User: The target is the YolD-like protein from Marininema.

Target sequence: MSKTTYELVFDQRLQIRKPLLHVDYEELSLEEQEQFEWLCQEICAEIPPRIQELEAIYMKSFEVLYFAEDDATFFQLTTEMNELSCLIADLNVLFLHIEGKFIQTSVHA

Starting nanobody, numbered sequentially along the chain: QVQLVESGGGLVQAGGSLRLACIASGRTSPLRTMAWFRQAPGKEREFVAAILLIGGSTYYGESVKGRFTISRDNAKNTVYLQMNRLKPEDTAVYFCAASTLFLPRNRTPEDYEFWGQGTQVTVSS

Computed backbone of the complex, before any changes:
């Protein structure tokens, strides 16, 4: 069994990989820093499509809500839409955290 | 805890149709995704189709797209798989699966929390 300096941990709730450092970033070798930054960029690229999927589900649920015929269906839909909103918010927070902490500013075109 | 019970399997000639049903029961948290997987002898479980129980979005494996339709009966807490133009290669045990997560493109068995015992579908030539 060996210890790694970093790993990616899959978050089942968000359906996104999360970076986890086992050492301070500065303790990574130059090659490890470059690989870790590249992986973080890959994760950040995966997040907007995931948000778009959840937003589509949210909008579809809103359309169904318009035709809800009973209180139980109405409350079920609004409860699920609230969870979708929480997931989207958590994904946005994750994106900003990874981008701000592990990736240099993407001002390059 | 959630119990999933499949029904509707059987023997059918190639070109024929079958309709599978999966009934979910239990007192656990609301299910959000239900899916069908299948397993032919000696092979790994293969994703067939999934439906999001809120909003009704559907997703299909490439080998069944256009031939199979997944649908839901809100009143009966039941999900169906309508299988048309069946081929001998569709022969498998079909498993119902469910999750409390939103899994719109997830195609691996490890993503699903609850499983039925399966129903055999056999397509003869």
């Amino acid at each position: 069994m060996s210890k790694t300096t970093y790993e990616l941990v899959f978050d089942q709730r968000l359906q996104i990989r999360k970076p986890l450092l086992h050492v301070d970033y500065e303790e990574l070798s130059l090659e490890e820093q470059e690989q870790f930054e590249w992986l973080c960029q890959e994760i950040c690229a995966e997040i907007p499509p995931r948000i778009q999927e959840l937003e589509a589900i949210y909008m579809k649920s809103f359309e169904v809500l318009y035709f809800a015929e009973d209180d139980a269906t109405f409350f079920q839909l609004t409860t699920e839409m609230n969870e979708l909103s929480c997931l989207i918010a958590d994904l946005n927070v994750l994106f900003l955290h990874i981008e701000g902490k592990f990736i240099q500013t993407s001002v390059h075109a | 805890q959630v119990q999933l019970v499949e029904s509707g399997g059987g023997l059918v000639q190639a070109g024929g149709s079958l309709r599978l049903a999966c009934i979910a029961s239990g007192r656990t948290s609301p299910l959000r995704t239900m899916a069908w997987f299948r397993q032919a002898p000696g092979k790994e479980r293969e994703f067939v189709a999934a439906i999001l129980l809120i909003g009704g979005s559907t997703y299909y494996g490439e080998s069944v797209k256009g031939r199979f339709t997944i649908s839901r009966d809100n009143a009966k807490n039941t999900v169906y798989l309508q299988m048309n133009r069946l081929k001998p290669e569709d022969t498998a045990v079909y498993f119902c699966a469910a999750s409390t997560l939103f899994l719109p493109r997830n195609r691996t068995p490890e993503d699903y929390e609850f499983w039925g015992q399966g129903t055999q579908v056999t397509v003869s030539s």

Advisor: All structures here are predictions, and every statement about binding comes from computed assessments of their interfaces, not from measurement.

User: What does G55W do in the binder's CDR2?

Advisor: Gly55 has no reliable contacts, because the starting design cannot be placed on the target with confidence. Computed binding goes down with tryptophan. Its pose is also uncertain, so the contacts offer no explanation.

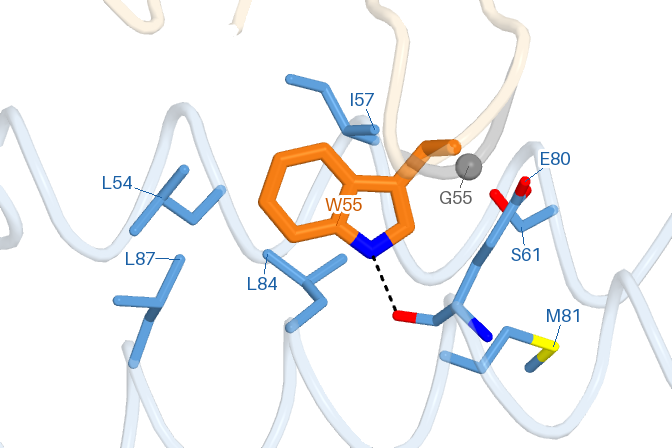
G55W near target Ile57, Ser61 and Glu80, with the old binder laid onto the new pose, the old side chain gray, the new one orange and target residues blue. Only one of the repeated predictions is pictured each time, with dashes for its possible hydrogen bonds; a bond that most other predictions lack is treated as absent in the text.

User: And R105H, in CDR3?

Advisor: Binder Arg105 likewise has no dependable partner in the starting model. Predicted affinity is about the same. The histidine rests against target Glu53, but the starting design remains the current lead.

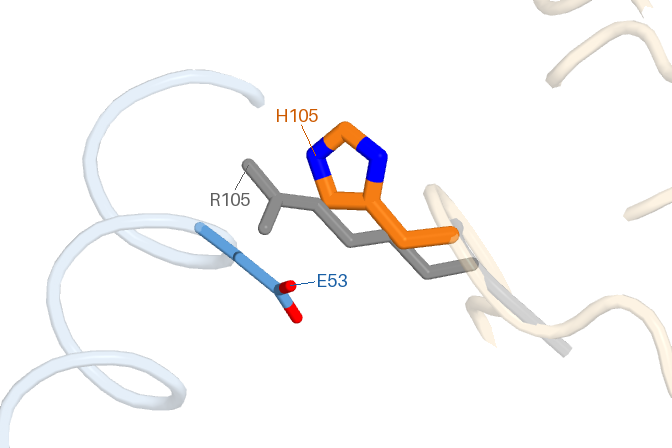
R105H beside target Glu53.

User: What about R105L, at the same arginine?

Advisor: This mutant is expected to be a weaker binder than the start. Its placement is too uncertain to say why.

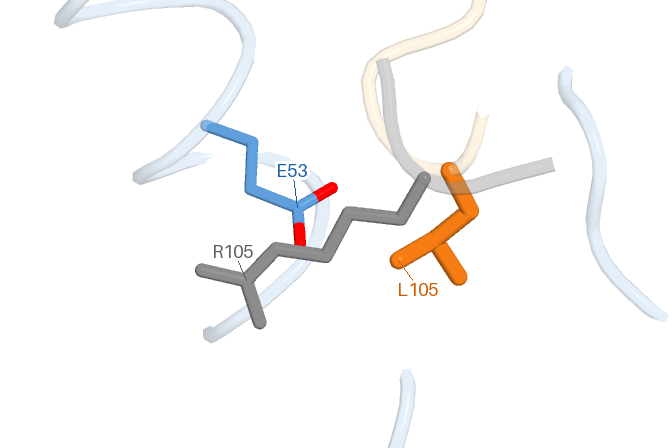
R105L with target Glu53.

User: How does G55Q compare, back at the CDR2 glycine?

Advisor: The modelled interface improves greatly, and the nanobody now has a well-defined pose. Binder Gln55 lies against target Ile57, Lys60 and Ser61, and hydrogen-bonds to Ser61 and Glu80. A flexible side chain with an amide tip probably suits this partly polar helical surface better than absent or bulky ones. This mutant becomes the current lead.

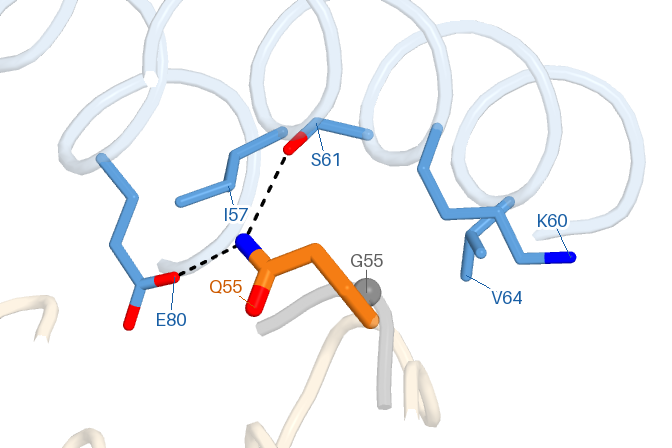
G55Q among target Ile57, Lys60, Ser61 and Glu80.

User: Binder Ser57, also in CDR2, only grazes target Lys60. What happens with S57A?

Advisor: Predicted affinity is lower. Alanine makes no consistent contact with the target. The serine hydroxyl may help near the lysine or support the loop, though so faint a contact explains little.

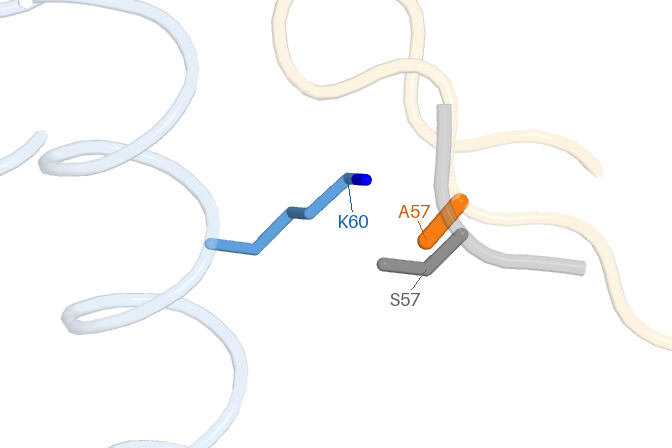
S57A near target Lys60.

User: In the same loop, binder Leu52 sits against target Ile57. What does L52E do?

Advisor: Computed binding goes down sharply, and the pose becomes unreliable. The likely cost is putting a charged carboxylate against a hydrophobic side chain that cannot replace the water around it.

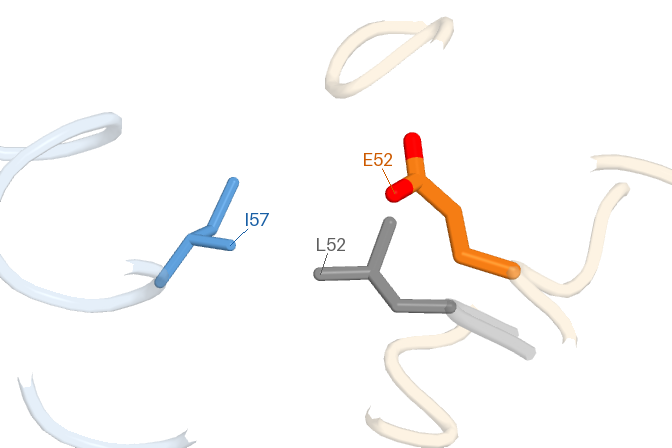
L52E beside target Ile57.

User: Binder Phe102 in CDR3 contacts target Ile57, Glu80, Glu83 and Leu84, and its backbone hydrogen-bonds to Arg50. What about F102Y?

Advisor: This mutant is expected to be a stronger binder. Tyr102 keeps the backbone bond and the packing on target Ile57 and Leu84, and adds a hydrogen bond to Glu80. Two links disappear: binder Arg32's salt bridge to target Glu83, and binder Gln55's bond to target Glu80. A ring that covers hydrophobic residues while offering a hydroxyl to an acid seems to outweigh those losses. The current lead is now G55Q/F102Y.

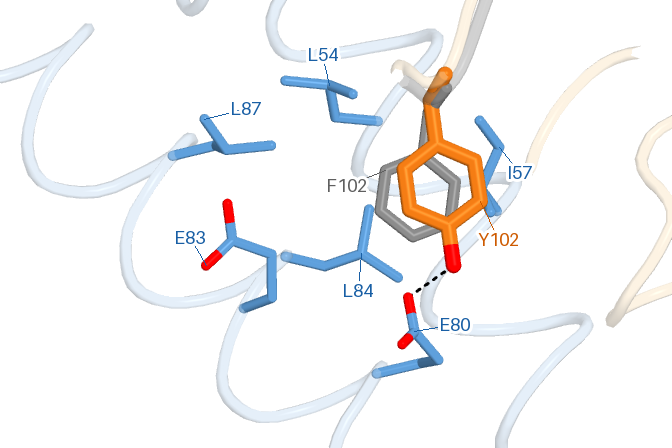
F102Y among target Ile57, Glu80, Glu83 and Leu84.

User: Its neighbor Leu101 just brushes target Gln12 and Gln15. How does L101F fare?

Advisor: Computed binding holds steady. The ring lies against target Gln12 and Arg13. Elsewhere, binder Arg107 gains a salt bridge to target Glu53 but approaches the like-charged Arg50, and binder Asn106 loses its hydrogen bond to target Gln15. These changes may cancel out.

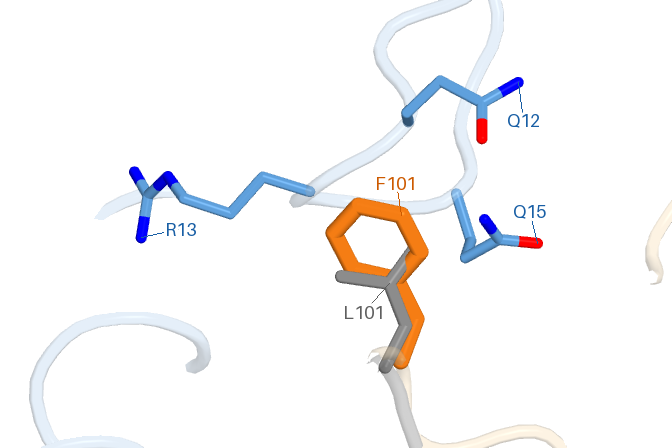
L101F near target Gln12, Arg13 and Gln15.

User: And L101H, replacing that same leucine?

Advisor: Predicted affinity is essentially unchanged. Histidine contacts target Gln12 and hydrogen-bonds to its backbone, with the same shifts at binder Asn106 and Arg107. Position 101 appears to accept quite different side chains, and the current lead keeps leucine.

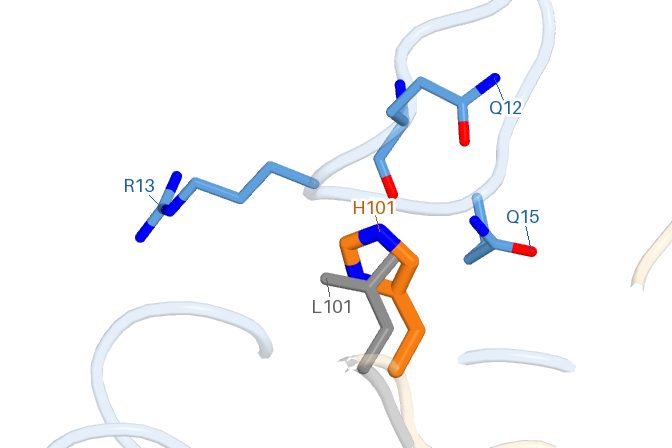
L101H near target Gln12, Arg13 and Gln15.

User: Binder Asp111, later in CDR3, makes only glancing contact with target Gln15. What does D111A do?

Advisor: The modelled interface is neither better nor worse. Alanine has no lasting target contact, which suggests the aspartate contributes little. The swap is not carried forward.

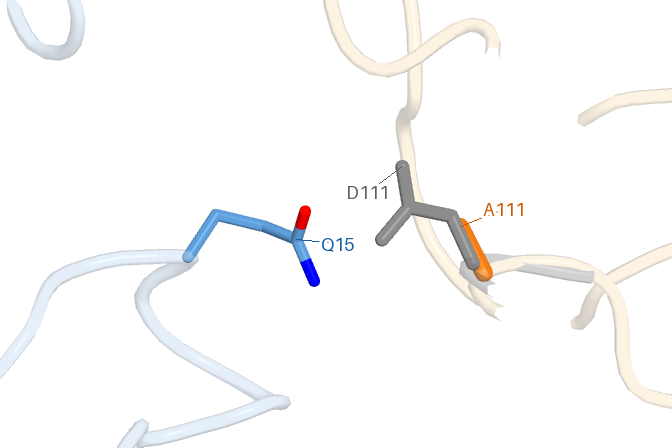
D111A near target Gln15.

User: In the current lead, binder Arg105 lies against target Glu53 and forms a salt bridge with it. What about R105A?

Advisor: Computed binding stays about level. Alanine hardly reaches target Glu53, but binder Arg107 takes over the salt bridge, which may compensate. Arg107 also nears target Arg50, and binder Asn106 loses its bond to target Gln15. The current lead retains Arg105.

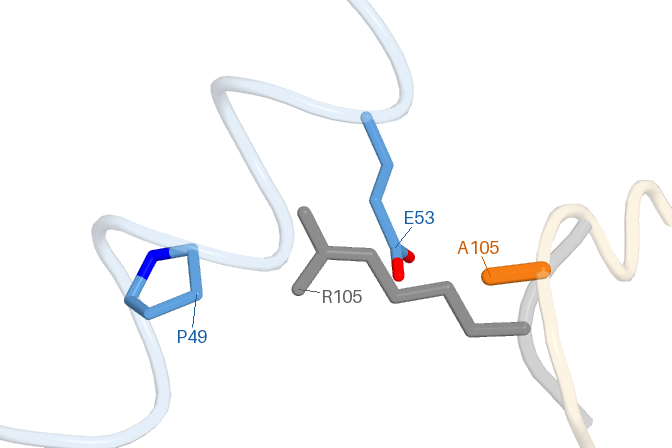
R105A with target Pro49 and Glu53.

User: Binder Tyr102 packs against target Ile57 and Leu84 and bonds to Arg50 and Glu80. What happens with Y102T?

Advisor: Predicted affinity is much lower, and no trustworthy pose remains. Threonine has a hydroxyl too, but it is probably too short to cover the hydrophobic patch and reach the acid.

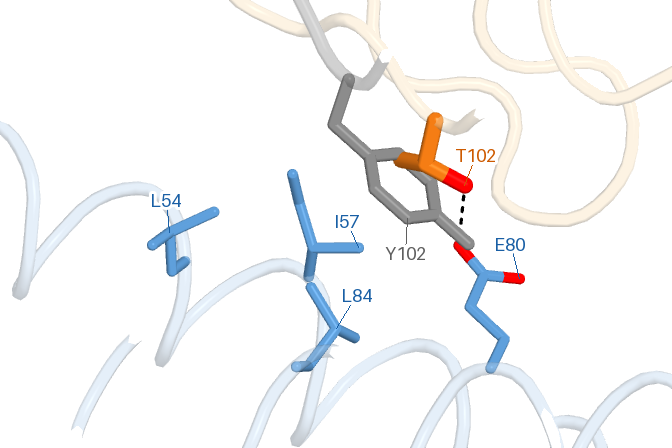
Y102T among target Ile57, Glu80 and Leu84.

User: Next door, binder Leu103 rests on target Gln15. How about L103T?

Advisor: The modelled interface deteriorates. Threonine only skims target Gln15, Arg50 and Glu53. Binder Pro104 loses its packing on target Glu53 and Ile57, and binder Arg105 trades its salt bridge for a backbone bond to Glu53. The larger leucine may help seat this stretch of CDR3.

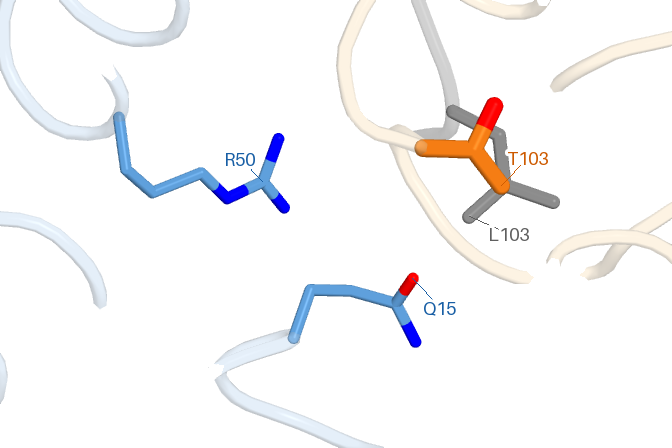
L103T near target Gln15 and Arg50.

User: What does L52Y do to the CDR2 leucine that touches target Ile57?

Advisor: There is little change in computed binding. Tyrosine still covers target Ile57, so nonpolar surface seems to be what position 52 needs, something glutamate supplies poorly. Binder Pro104 moves from target Glu53 and Ile57 to Gln15 and Arg50, and binder Arg105 again exchanges its salt bridge for a backbone bond. Leu52 stays in the current lead.

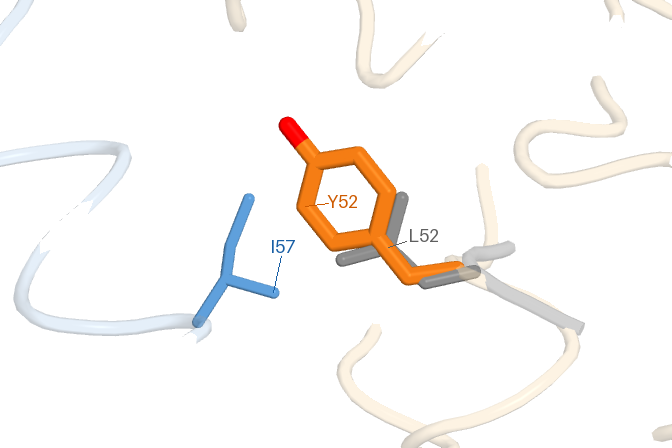
L52Y beside target Ile57.

User: What about R105L in the current lead, where the arginine pairs with target Glu53?

Advisor: It is expected to be a weaker binder. Leucine contacts target Glu53, Leu54 and Ile57, while the salt bridge and binder Asn106's bond to target Gln15 are lost. Alanine gives up both without a penalty, so those losses alone do not explain it. One possible difference is that binder Arg107 gains no replacement salt bridge here.

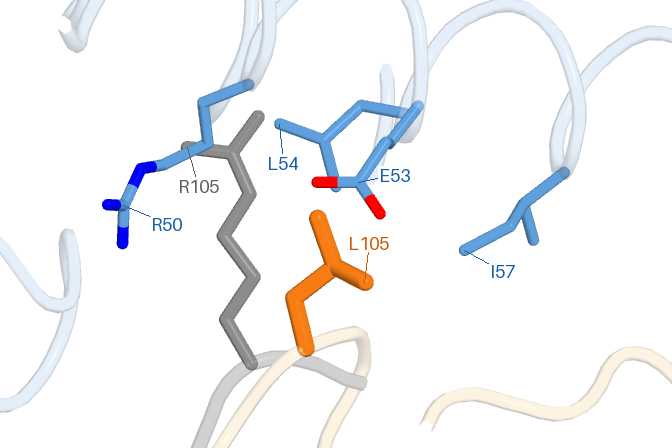
R105L near target Glu53, Leu54 and Ile57, with the old binder laid onto the new pose.

User: Binder Pro104 in CDR3 lies against target Glu53 and Ile57. What does P104F do?

Advisor: Computed binding goes up. Phe104 spreads across target Gln15, Ile16, Pro49, Arg50 and Glu53, and its backbone hydrogen-bonds to Gln15. Binder Leu103 loses its packing on target Gln15, and binder Arg105 its packing and salt bridge with Glu53. The ring probably helps by spanning the target's strand and helix, and replacing proline also frees a backbone NH for hydrogen bonding. The current lead becomes G55Q/F102Y/P104F.

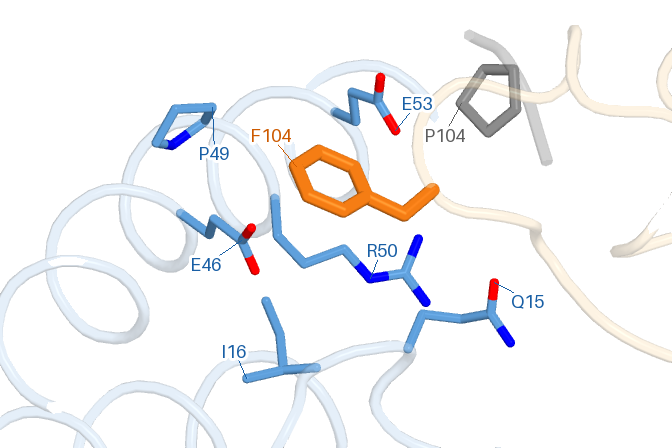
P104F among target Gln15, Ile16, Pro49, Arg50 and Glu53, with the old binder laid onto the new pose.

User: Binder Tyr102 still contacts target Arg50, Ile57, Glu80 and Leu84. What does Y102F do in this background?

Advisor: The modelled interface deteriorates severely, and the pose shifts. Phe102 keeps the backbone bond to target Arg50 and contacts Ile57, Glu80, Glu83, Leu84 and Leu87, but cannot hydrogen-bond to Glu80. Binder Gln55 regains that partner and binder Leu103 returns to target Gln15, yet binder Phe104 loses its hold on target Gln15 and Ile16. The hydroxyl may fix an orientation that Phe104 depends on.

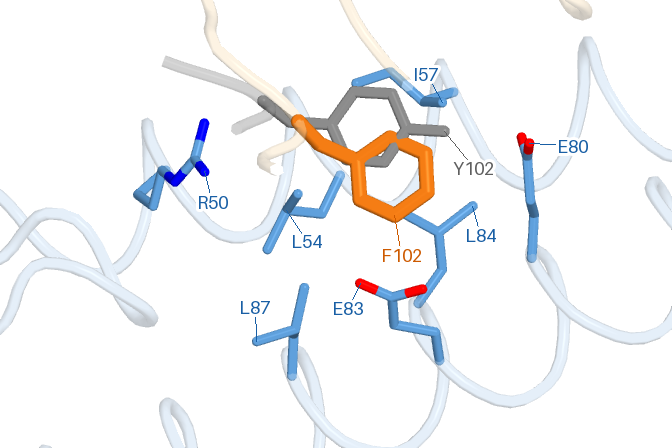
Y102F among target Arg50, Ile57, Glu80 and Leu84.

User: And Y102L, in place of the same tyrosine?

Advisor: This mutant is expected to be a far weaker binder. The pose moves, and Leu102 touches only target Leu84. Binder Ile54 leaves target Glu80, and binder Phe104 leaves target Ile16 and Pro49. Hydrophobic character without the ring and hydroxyl seems insufficient.

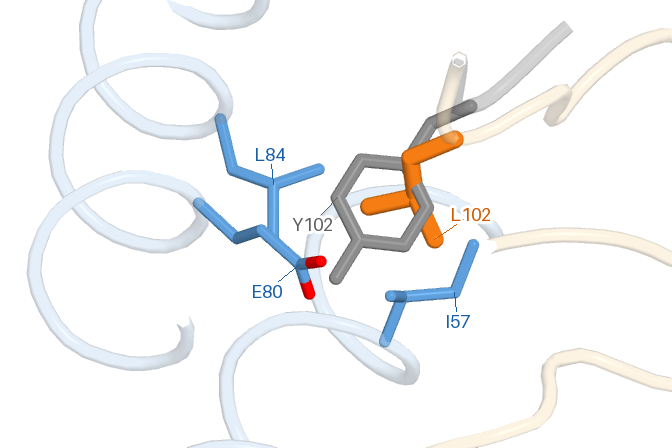
Y102L near target Ile57, Glu80 and Leu84, with the old binder laid onto the new pose.

User: How about Y102V at that position?

Advisor: Predicted affinity is far lower. Valine reaches only target Ile57. Binder Arg32 and Gln55 gain contacts with target Glu80, but binder Leu101 leaves target Gln12, and binder Phe104 exchanges target Ile16 and Pro49 for Leu54. Like threonine and leucine, valine is probably too small to span the site.

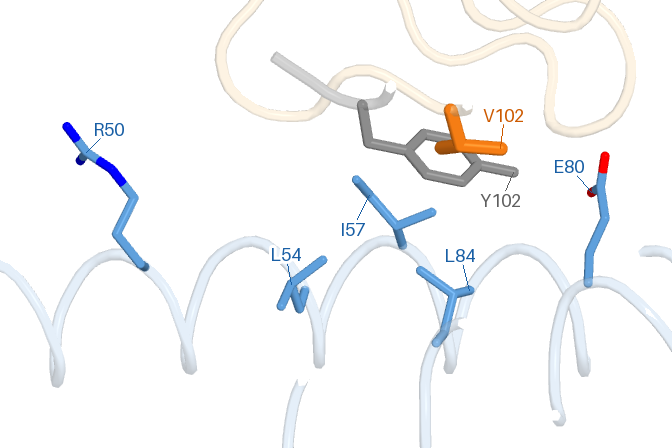
Y102V among target Arg50, Ile57, Glu80 and Leu84.

User: Which design is best overall?

Advisor: G55Q/F102Y/P104F, which has a confidently modelled interface and is expected to be a much stronger binder than the start.

Its sequence: QVQLVESGGGLVQAGGSLRLACIASGRTSPLRTMAWFRQAPGKEREFVAAILLIQGSTYYGESVKGRFTISRDNAKNTVYLQMNRLKPEDTAVYFCAASTLYLFRNRTPEDYEFWGQGTQVTVSS

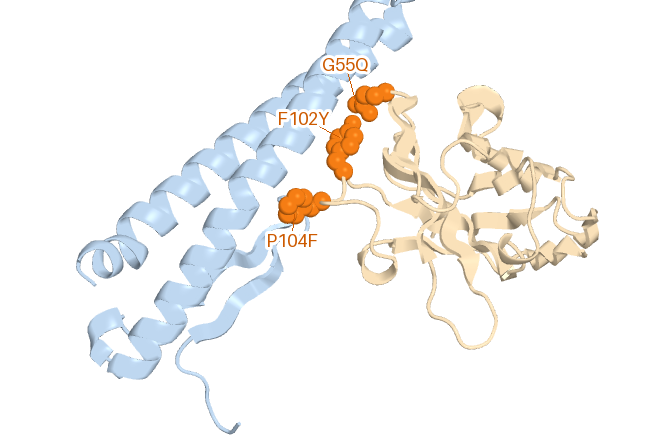
The whole final complex, with the target pale blue, the binder pale orange and side chains that differ from the start as orange spheres.

User: So what does this target want from a binder?

Advisor: The predictions favor three main anchors. At binder position 102 they favor tyrosine, with its ring on target Ile57 and Leu84, its hydroxyl bonded to Glu80 and its backbone bonded to Arg50. At 104 they favor phenylalanine over proline, bridging target Gln15 and Ile16 to Pro49, Arg50 and Glu53. At 55 they favor glutamine, lying along target Ile57 and Lys60 and hydrogen-bonding to Ser61.

In support, binder position 52 suits leucine or tyrosine against target Ile57. Binder Ile54 covers target Gln76, Leu77 and Glu80, and binder Arg32 forms a salt bridge with Glu80, though neither is varied here. Binder positions 101 and 111 tolerate the swaps tried, and 105 tolerates alanine or histidine.

The models argue most strongly against an acid at binder position 52 and against losing the ring or hydroxyl at 102. They also disfavor tryptophan at 55, alanine at 57, threonine at 103 and leucine at 105.